# Side-chain changes in a minibinder against a bacterial 8-oxo-dGTP diphosphatase

Target enzyme: MGRSEKVILTNMCMIYDDNGRILVQDRLNPNWSGITFPGGHVDKGESFSHSVIREVYEETGLTIKSPLLCGVKQFQTTEDERYIVLFYKTNKFEGKLTSSEEGNVFWLKRENLYKYKLANDFDKMLEIFESDDLSEFYYNKESELLTVQLL

Starting binder, 71 residues: HSPEATREFLRQLRALAEAYGPAFSNAAVFLENAEDEATPEEIRQFIENHGRKFPERGRQFLDLYERYLAQ

Modelled complex:
């Protein structure tokens, strides 16, 4: 009767500026294409904060500071692993944008986001990033119908 | 830049993006709207970043943009 389970730890970071812009990544993989935030896997033994700083640098060329953990997306995989996406946000960054193989990164005005094709569920995740009252995106995958709860 | 030069630039840019298929649809949206919200350098950087994955296609976009800037 162990209390441990297998976990996949990942992150996403909303980087925003003083001009109402957010930094997005346009993923070009046809199976999961569309606008999302940069992020990736947490390495074994890595601090969560160091991980999101590293992933943002690798994918965007920016060095962020003071990433704030503002929420989580989580679900059980079909392989019975808990998949966790740590949501971070910050407006403290420096450096020059450069893209990675994950996709092109660029600034866009938050008010223009509706003009773009978004990655699946990105609009719901964005509610967590932008809310003071919500902190969890929960997929219930125990039924044939995926149920999303924002908590 | 004149309104006519801007319209012709955007037409040619959209044609290039469409030729590369639906994987570039958000790139076209950005470029159609970026003039009001982005500097010429930010637009150039976007095109260069897009071209790193597809060097031939990115060069075509950048060449088009550089000709536009020269007007």
């Amino acid at each position: 009767m162990g209390r441990s389970e297998k976990v996949i730890l990942t992150n996403m970071c909303m980087i925003y500026d003083d001009n109402g812009r957010i930094l997005v990544q346009d993923r070009l993989n046809p199976n999961w294409s569309g606008i999302t935030f940069p992020g990736g896997h947490v390495d074994k033994g890595e601090s969560f904060s160091h991980s999101v700083i590293r992933e943002v640098y690798e994918e965007t060329g920016l060095t962020i500071k003071s990433p704030l953990l503002c929420g989580v997306k989580q679900f059980q995989t079909t392989e019975d692993e808990r998949y966790i996406v740590l949501f971070y946000k910050t407006n403290k960054f420096e450096g020059k944008l450069t893209s990675s193989e994950e996709g092109n990164v660029f600034w866009l005005k938050r008010e223009n986001l509706y003009k773009y094709k978004l990655a699946n569920d990105f609009d719901k995740m964005l509610e967590i990033f932008e809310s003071d009252d919500l902190s969890e995106f929960y997929y219930n995958k125990e039924s044939e119908l995926l149920t999303v709860q924002l908590l | 830049h004149s309104p006519e030069a801007t319209r012709e630039f955007l037409r040619q840019l959209r044609a290039l993006a469409e030729a590369y298929g639906p994987a570039f649809s958000n790139a076209a949206v950005f470029l159609e709207n970026a003039e009001d919200e982005a500097t010429p350098e930010e637009i150039r950087q976007f095109i260069e970043n897009h071209g790193r994955k597809f060097p031939e296609r990115g060069r075509q976009f950048l060449d088009l943009y550089e000709r536009y800037l020269a007007q």

The site combines target strand residues, including Asp26, Asn104 and Phe106, with a loop from Lys96 to Gly103, loop residues Leu28, Ile35, Tyr116 and Lys117, and helical Asn112 and Lys115. The binder meets it mainly through helices 2 and 3.

All structures and binding outcomes here come from computational prediction, not measurement. Each candidate is built on, and compared with, the best design so far, the incumbent. Headings give binder positions.

## Glutamate 42 to serine, arginine 52 to aspartate

Computed against the incumbent, here the starting design, this pair is strongly negative for binding. In helix 3, Glu42 forms a salt bridge with target Arg21, while Arg52 only grazes target Thr98. Serine cannot make that bridge, and aspartate reverses the charge at 52. The candidate has no reliable pose, so the cause stays open.

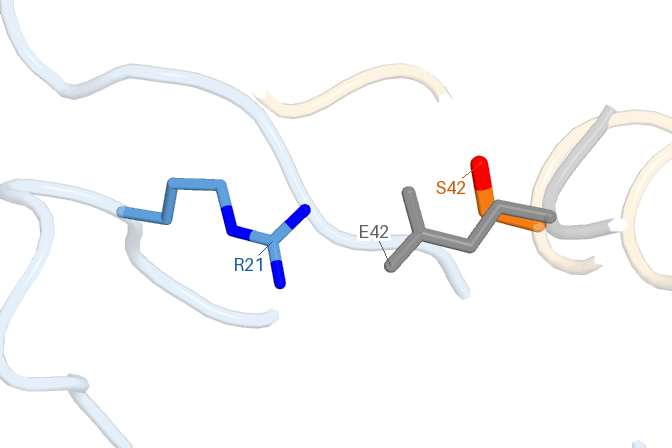
Glutamate 42 to serine, overlaid on the incumbent's pose near target Arg21, with the old side chain gray, the new one orange and target residues blue. Only one of the repeated predictions is pictured each time, with dashes for its possible hydrogen bonds; the text goes by what most predictions agree on, which may be fewer bonds.

## Asparagine 33 to glycine, glutamate 42 to aspartate, phenylalanine 46 to valine

Carrying these changes, the binder is predicted to bind less well. Gly33 in helix 2 gives up a hydrogen bond to target Lys115, and the shorter Asp42 loses the Arg21 bridge. Phe46 in helix 3 packs against target Asn104 and Phe106, which valine hardly reaches. The pose shifts, and binder Glu37 loses its hydrogen bond to target Asn112. Any of these losses could contribute.

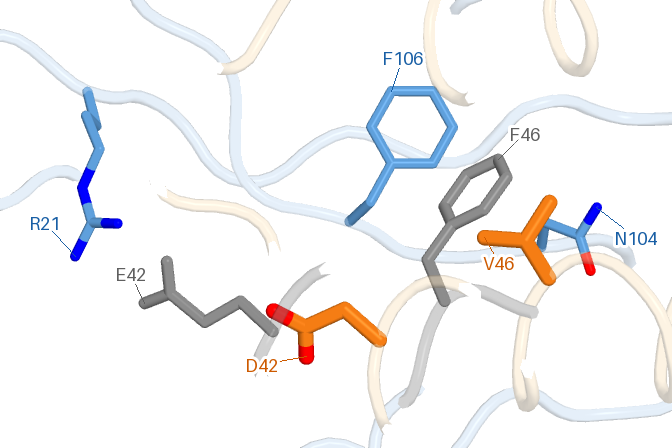
Phenylalanine 46 to valine and glutamate 42 to aspartate, with target Arg21, Asn104 and Phe106.

## Asparagine 26 to isoleucine, arginine 52 to glycine

This pair likely disfavors complex formation by a wide margin, and no dependable pose emerges. Binder Asn26 in helix 2 nestles among target Asp26, Ile35, Tyr116 and Lys117, hydrogen bonding to Asp26 and the Lys117 backbone. Isoleucine's side chain can make neither bond, a plausible cause, although glycine may also destabilize helix 3.

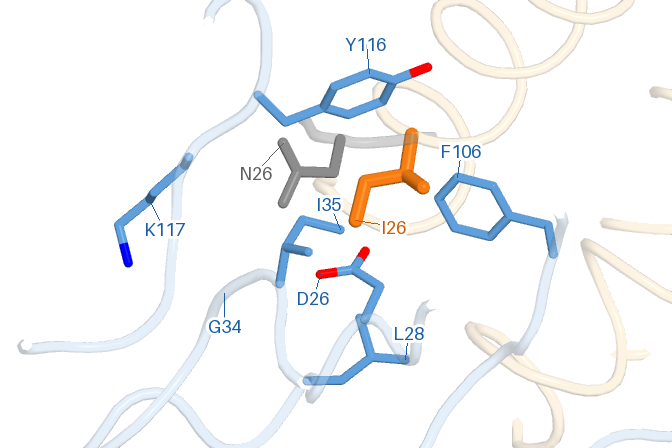
Asparagine 26 to isoleucine, overlaid on the incumbent's pose, with target residues including Asp26, Ile35, Tyr116 and Lys117.

## Glutamate 37 to asparagine, phenylalanine 46 to histidine

With these changes, predicted association is disfavored relative to the incumbent. Glu37 in helix 2 lies against target Lys109 and hydrogen bonds to Asn112; asparagine is shorter and uncharged. Histidine keeps a ring at 46 but offers target Phe106 a more polar partner. Without a trustworthy pose, both explanations remain guesses.

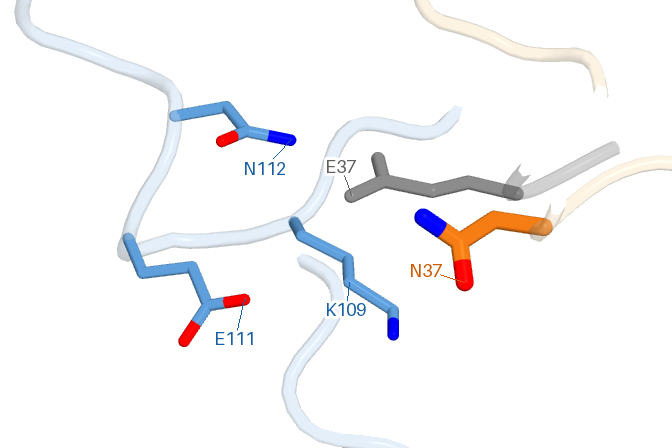
Glutamate 37 to asparagine, overlaid on the incumbent's pose, with target Lys109, Glu111 and Asn112.

## Valine 29 to asparagine, arginine 52 to histidine

This candidate is expected to lose affinity. Val29 in helix 2 packs against target Lys115 and Tyr116. Asparagine keeps the tyrosine contact and hydrogen bonds to the Lys115 backbone, while His52 has no lasting contact. The new bond may not repay the cost of burying a polar amide where valine sat.

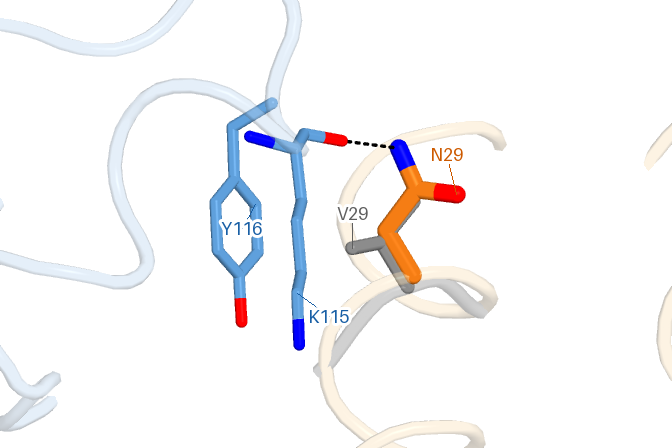
Valine 29 to asparagine, with target Lys115 and Tyr116.

## Tyrosine 20 to glutamine, glutamate 42 to glutamine, lysine 53 to histidine

It seems from the prediction that this candidate binds more strongly, and it becomes the incumbent. Lys53 in helix 3 only brushes target Leu28 and Glu101, whereas histidine packs on Leu28 and hydrogen bonds to the Glu101 backbone. A compact polar ring may suit that mixed surface, though the change is not isolated. Position 20 in helix 1 makes no steady contact either way.

Gln42 trades the Arg21 bridge for faint contacts, so that bridge is evidently dispensable. Binder Asn49 also stops packing on target Ser99.

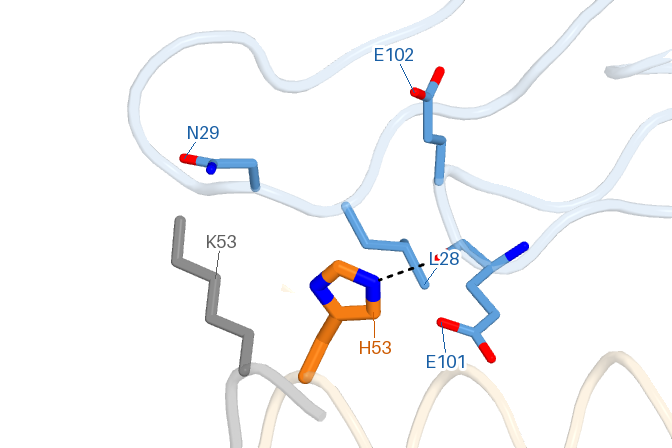
Lysine 53 to histidine, with the old binder overlaid on the new pose near target Leu28, Asn29, Glu101 and Glu102.

## Alanine 15 to serine, arginine 57 to tyrosine

Computed against the incumbent, this pair is positive for binding and is carried forward. Neither position 15 in helix 1 nor 57 in helix 4 steadily touches the target, before or after. Binder Phe24, in a loop, now packs on target Leu28. The effect may be indirect, since contacts at the changed positions do not explain it.

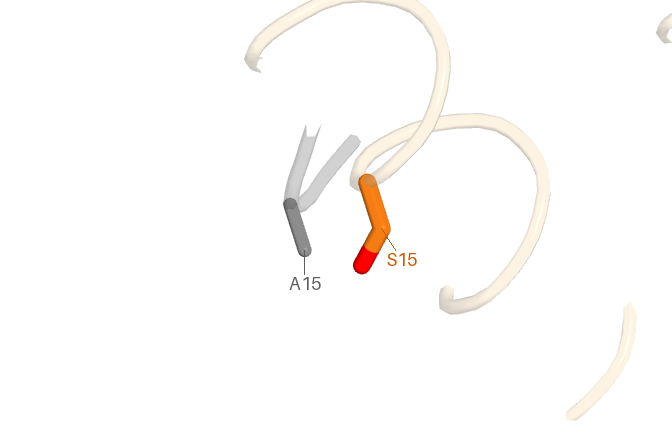
Alanine 15 to serine, with no target residue close enough to draw.

## Alanine 23 to tyrosine, phenylalanine 46 to histidine, glutamate 56 to tyrosine

Carrying these changes, the binder is severely impaired in predicted binding and has no convincing pose. Loop residue Ala23 sits just within reach of target Leu28, where tyrosine could crowd it. His46 again replaces the hydrophobic ring against target Phe106, and Glu56 in helix 4 has no steady contact to lose. The effects cannot be separated.

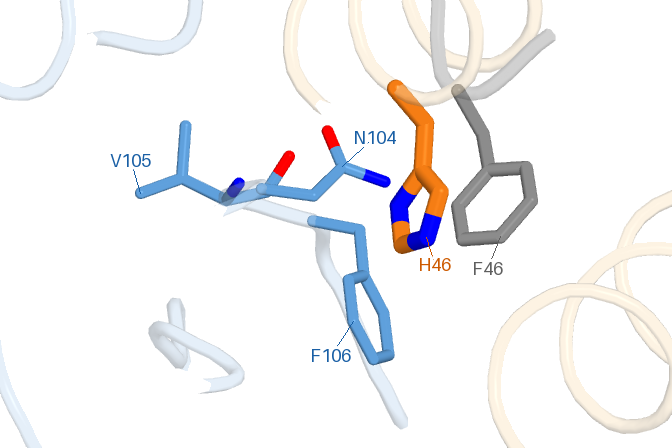
Phenylalanine 46 to histidine, overlaid on the incumbent's pose, with target Asn104, Val105 and Phe106.

## Proline 22 to asparagine, glutamate 56 to tyrosine

This pair likely disfavors complex formation. Both positions gain contacts, Asn22 with target Lys117 and Tyr56 with target Glu101, and further packing appears elsewhere. However, binder Phe24 and Phe54 both leave target Leu28, and binder Asp36 loses a backbone hydrogen bond to target Lys109. Removing proline may loosen the loop that positions Phe24.

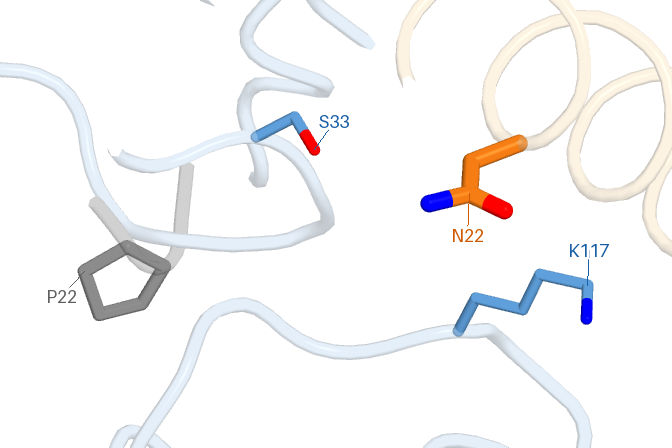
Proline 22 to asparagine, with the old binder overlaid on the new pose near target Ser33 and Lys117.

## Serine 25 to alanine, asparagine 33 to isoleucine, glutamate 56 to tyrosine

For this candidate, modelled association is less favorable than for the incumbent. Ile33 exchanges the hydrogen bond to target Lys115 for packing on Asn112, Lys115 and Tyr116. Positions 25, in helix 2, and 56 make no steady contact. Binder Asp36 loses its bonds to target Lys109, Phe24 leaves target Leu28, and Glu37 approaches the like-charged target Glu111. The added packing apparently does not compensate.

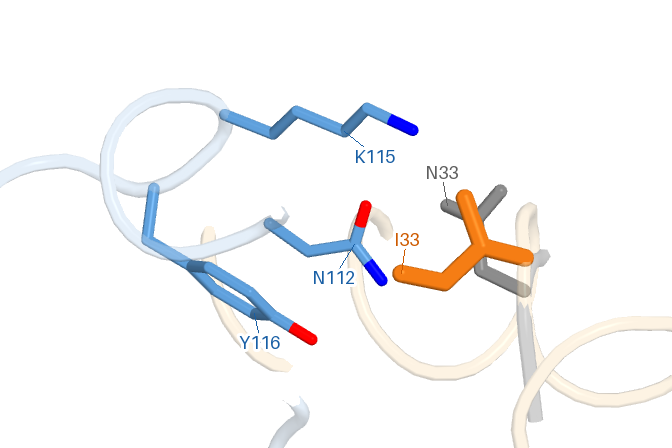
Asparagine 33 to isoleucine, with target Asn112, Lys115 and Tyr116.

## Aspartate 36 to lysine, glutamate 37 to valine

This candidate is expected to lose much of its affinity. In the incumbent, Asp36 in helix 2 forms a salt bridge with target Lys109, both acids hydrogen bond to target Asn112, and Glu37 also bonds to target Tyr116. Neither replacement holds a contact, and the binder docks differently. A positive charge and a nonpolar branch probably fit this lysine-bearing patch poorly.

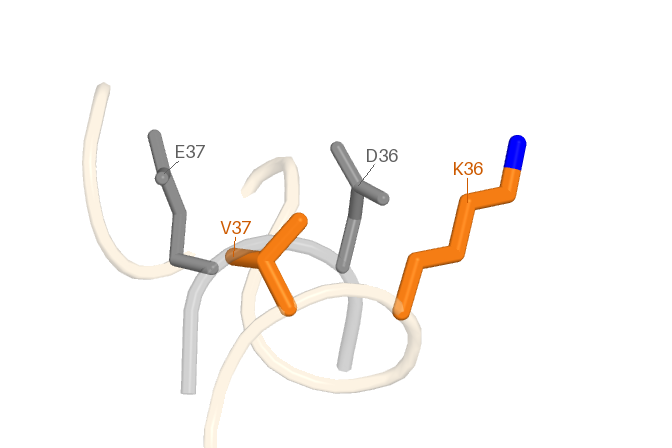
Glutamate 37 to valine and aspartate 36 to lysine, with the old binder overlaid on the new pose and no target residue near enough to draw.

## Asparagine 49 to methionine, histidine 50 to serine

The prediction suggests that this candidate binds far less strongly. Asn49 in helix 3 hydrogen bonds to the target's Leu97 backbone and packs on Thr98; methionine instead lies against Ser99 and Asn104. Ser50 turns a marginal contact with target Asn104 into a hydrogen bond. But the pose shifts, costing the Phe24 contact with target Leu28 and the Asp36 bonds to target Lys109, which may outweigh those gains.

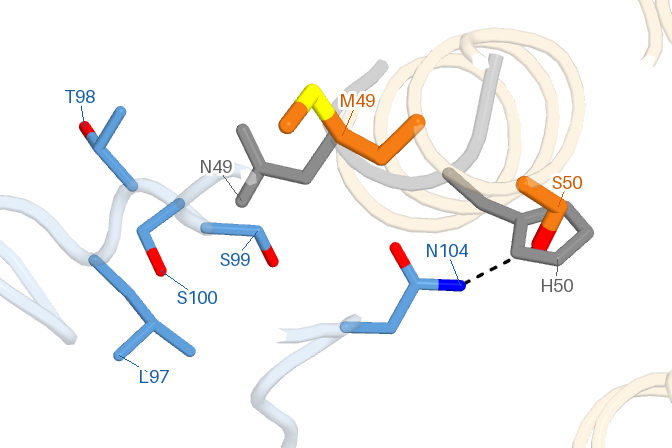
Asparagine 49 to methionine and histidine 50 to serine, with target Leu97, Thr98, Ser99, Ser100 and Asn104.

## Alanine 38 to valine, asparagine 49 to serine

Computed against the incumbent, this pair is sharply negative for binding. Loop position 38 loses its faint contact with target Arg21. Ser49 gives up the hydrogen bond to target Leu97 and scarcely reaches Asn104, so it may be too small to engage this loop. Binder His53 gains packing on target Leu28, but the same Phe24 and Asp36 contacts disappear.

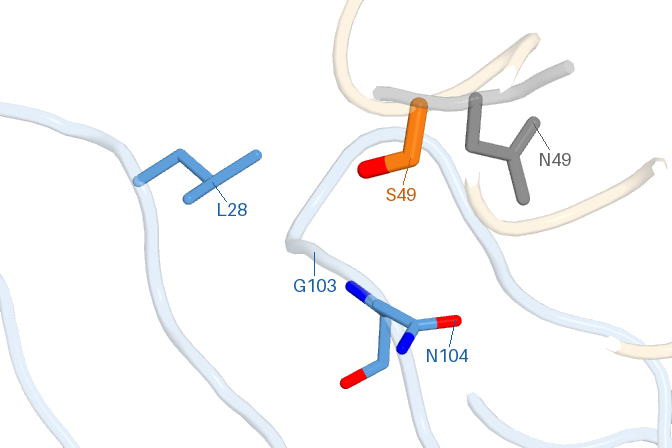
Asparagine 49 to serine, with the old binder overlaid on the new pose near target Leu28, Gly103 and Asn104.

## Proline 22 to asparagine, glutamate 56 to tyrosine, leucine 69 to glutamate

Carrying all three, the binder is impaired in predicted binding, as it is without the change at 69, a helix 4 position with no steady contact. Asn22 again meets target Lys117. Tyr56 packs on target Leu28 and Glu101, and Tyr57 also reaches Leu28, but Phe24 and Phe54 leave it and Asn49 loses its bond to target Leu97. The tyrosines seem to be poor substitutes for those phenylalanines.

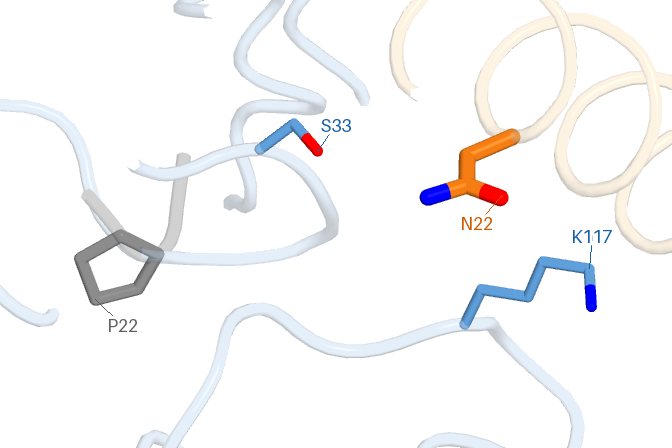
Proline 22 to asparagine, with the old binder overlaid on the new pose beside target Ser33 and Lys117.

## Alanine 23 to serine, aspartate 36 to serine

This pair likely disfavors complex formation heavily. Ser23, like alanine, only skims the target around Leu28. Ser36 keeps just a trace of contact with target Lys109 and Asn112, losing the salt bridge and hydrogen bonds. Losing those with nothing in return is the most evident explanation, though position 23 may contribute.

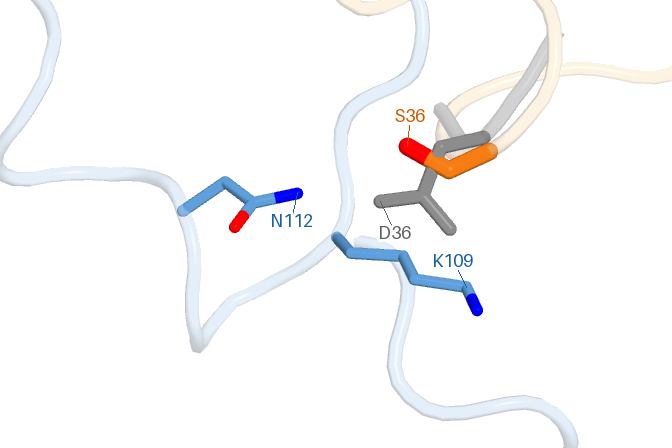
Aspartate 36 to serine, with target Lys109 and Asn112.

## Glutamine 45 to isoleucine, asparagine 49 to tyrosine

For the binder carrying this pair, predicted association is favored over the incumbent, and both changes stay. In helix 3, Gln45 hardly meets target Lys96 and Leu97, whereas isoleucine packs on Leu97, a natural hydrophobic partner. Tyr49 surrenders the Leu97 hydrogen bond but spreads across target Ser99, Ser100, Gly103 and Asn104. A broad ring may cover this loop better than methionine or serine, though Ile45 could share the credit.

The pose shifts and Asp36 loses its bonds to target Lys109 and Asn112, so these seem expendable when enough is gained elsewhere.

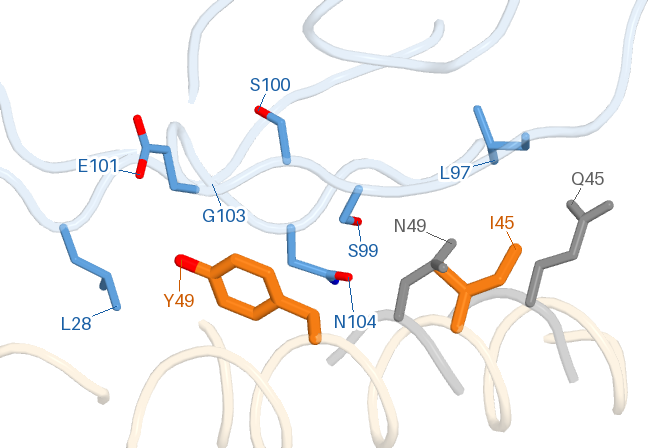
Asparagine 49 to tyrosine and glutamine 45 to isoleucine, with target residues including Leu97, Ser99, Ser100, Gly103 and Asn104.

## What this target wants from a binder

That last candidate is the overall best, with a confidently modelled interface and far better predicted binding than the start. It carries Ser15, Gln20, Gln42, Ile45, Tyr49, His53 and Tyr57.

Final binder: HSPEATREFLRQLRSLAEAQGPAFSNAAVFLENAEDEATPEQIRIFIEYHGRHFPEYGRQFLDLYERYLAQ

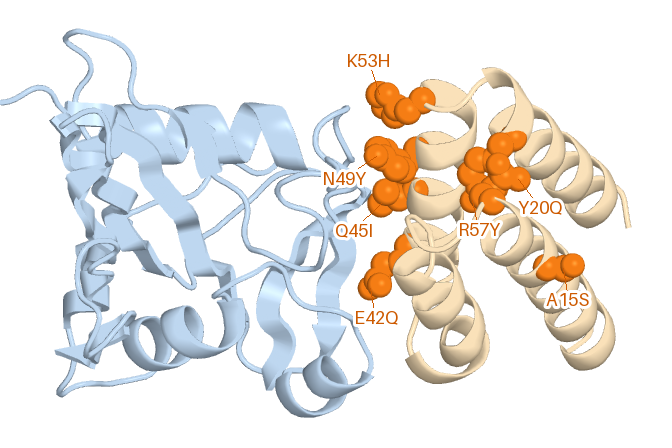
The final complex, target pale blue and binder pale orange, with side chains that differ from the start as orange spheres.

On helix 2, the predictions favor polar anchors around a hydrophobic center. Binder Asn26 bonds to target Asp26 and the Lys117 backbone, Asn33 to Lys115, and Glu37 to Asn112, with a salt bridge to Lys115. Between them, binder Val29 packs on target Lys115 and Tyr116, and Phe30 on Phe106.

On helix 3, they favor hydrophobic Ile45 against target Leu97, aromatic Tyr49 across the Ser99 to Asn104 stretch, and His53 beside Glu101. Binder Phe24 and Phe54 supply aromatic packing on target Leu28. Position 42 needs no charge.

The predictions discourage nonpolar replacements at binder positions 26, 33 and 37, serine or lysine at 36, small or flexible residues at 49, and replacing Pro22, Val29, Phe46 or Arg52. Tyrosine at 56 appears only in weaker candidates. Because every change comes with others, these are tendencies, but new contacts repeatedly fail to help when they displace Phe24 from target Leu28.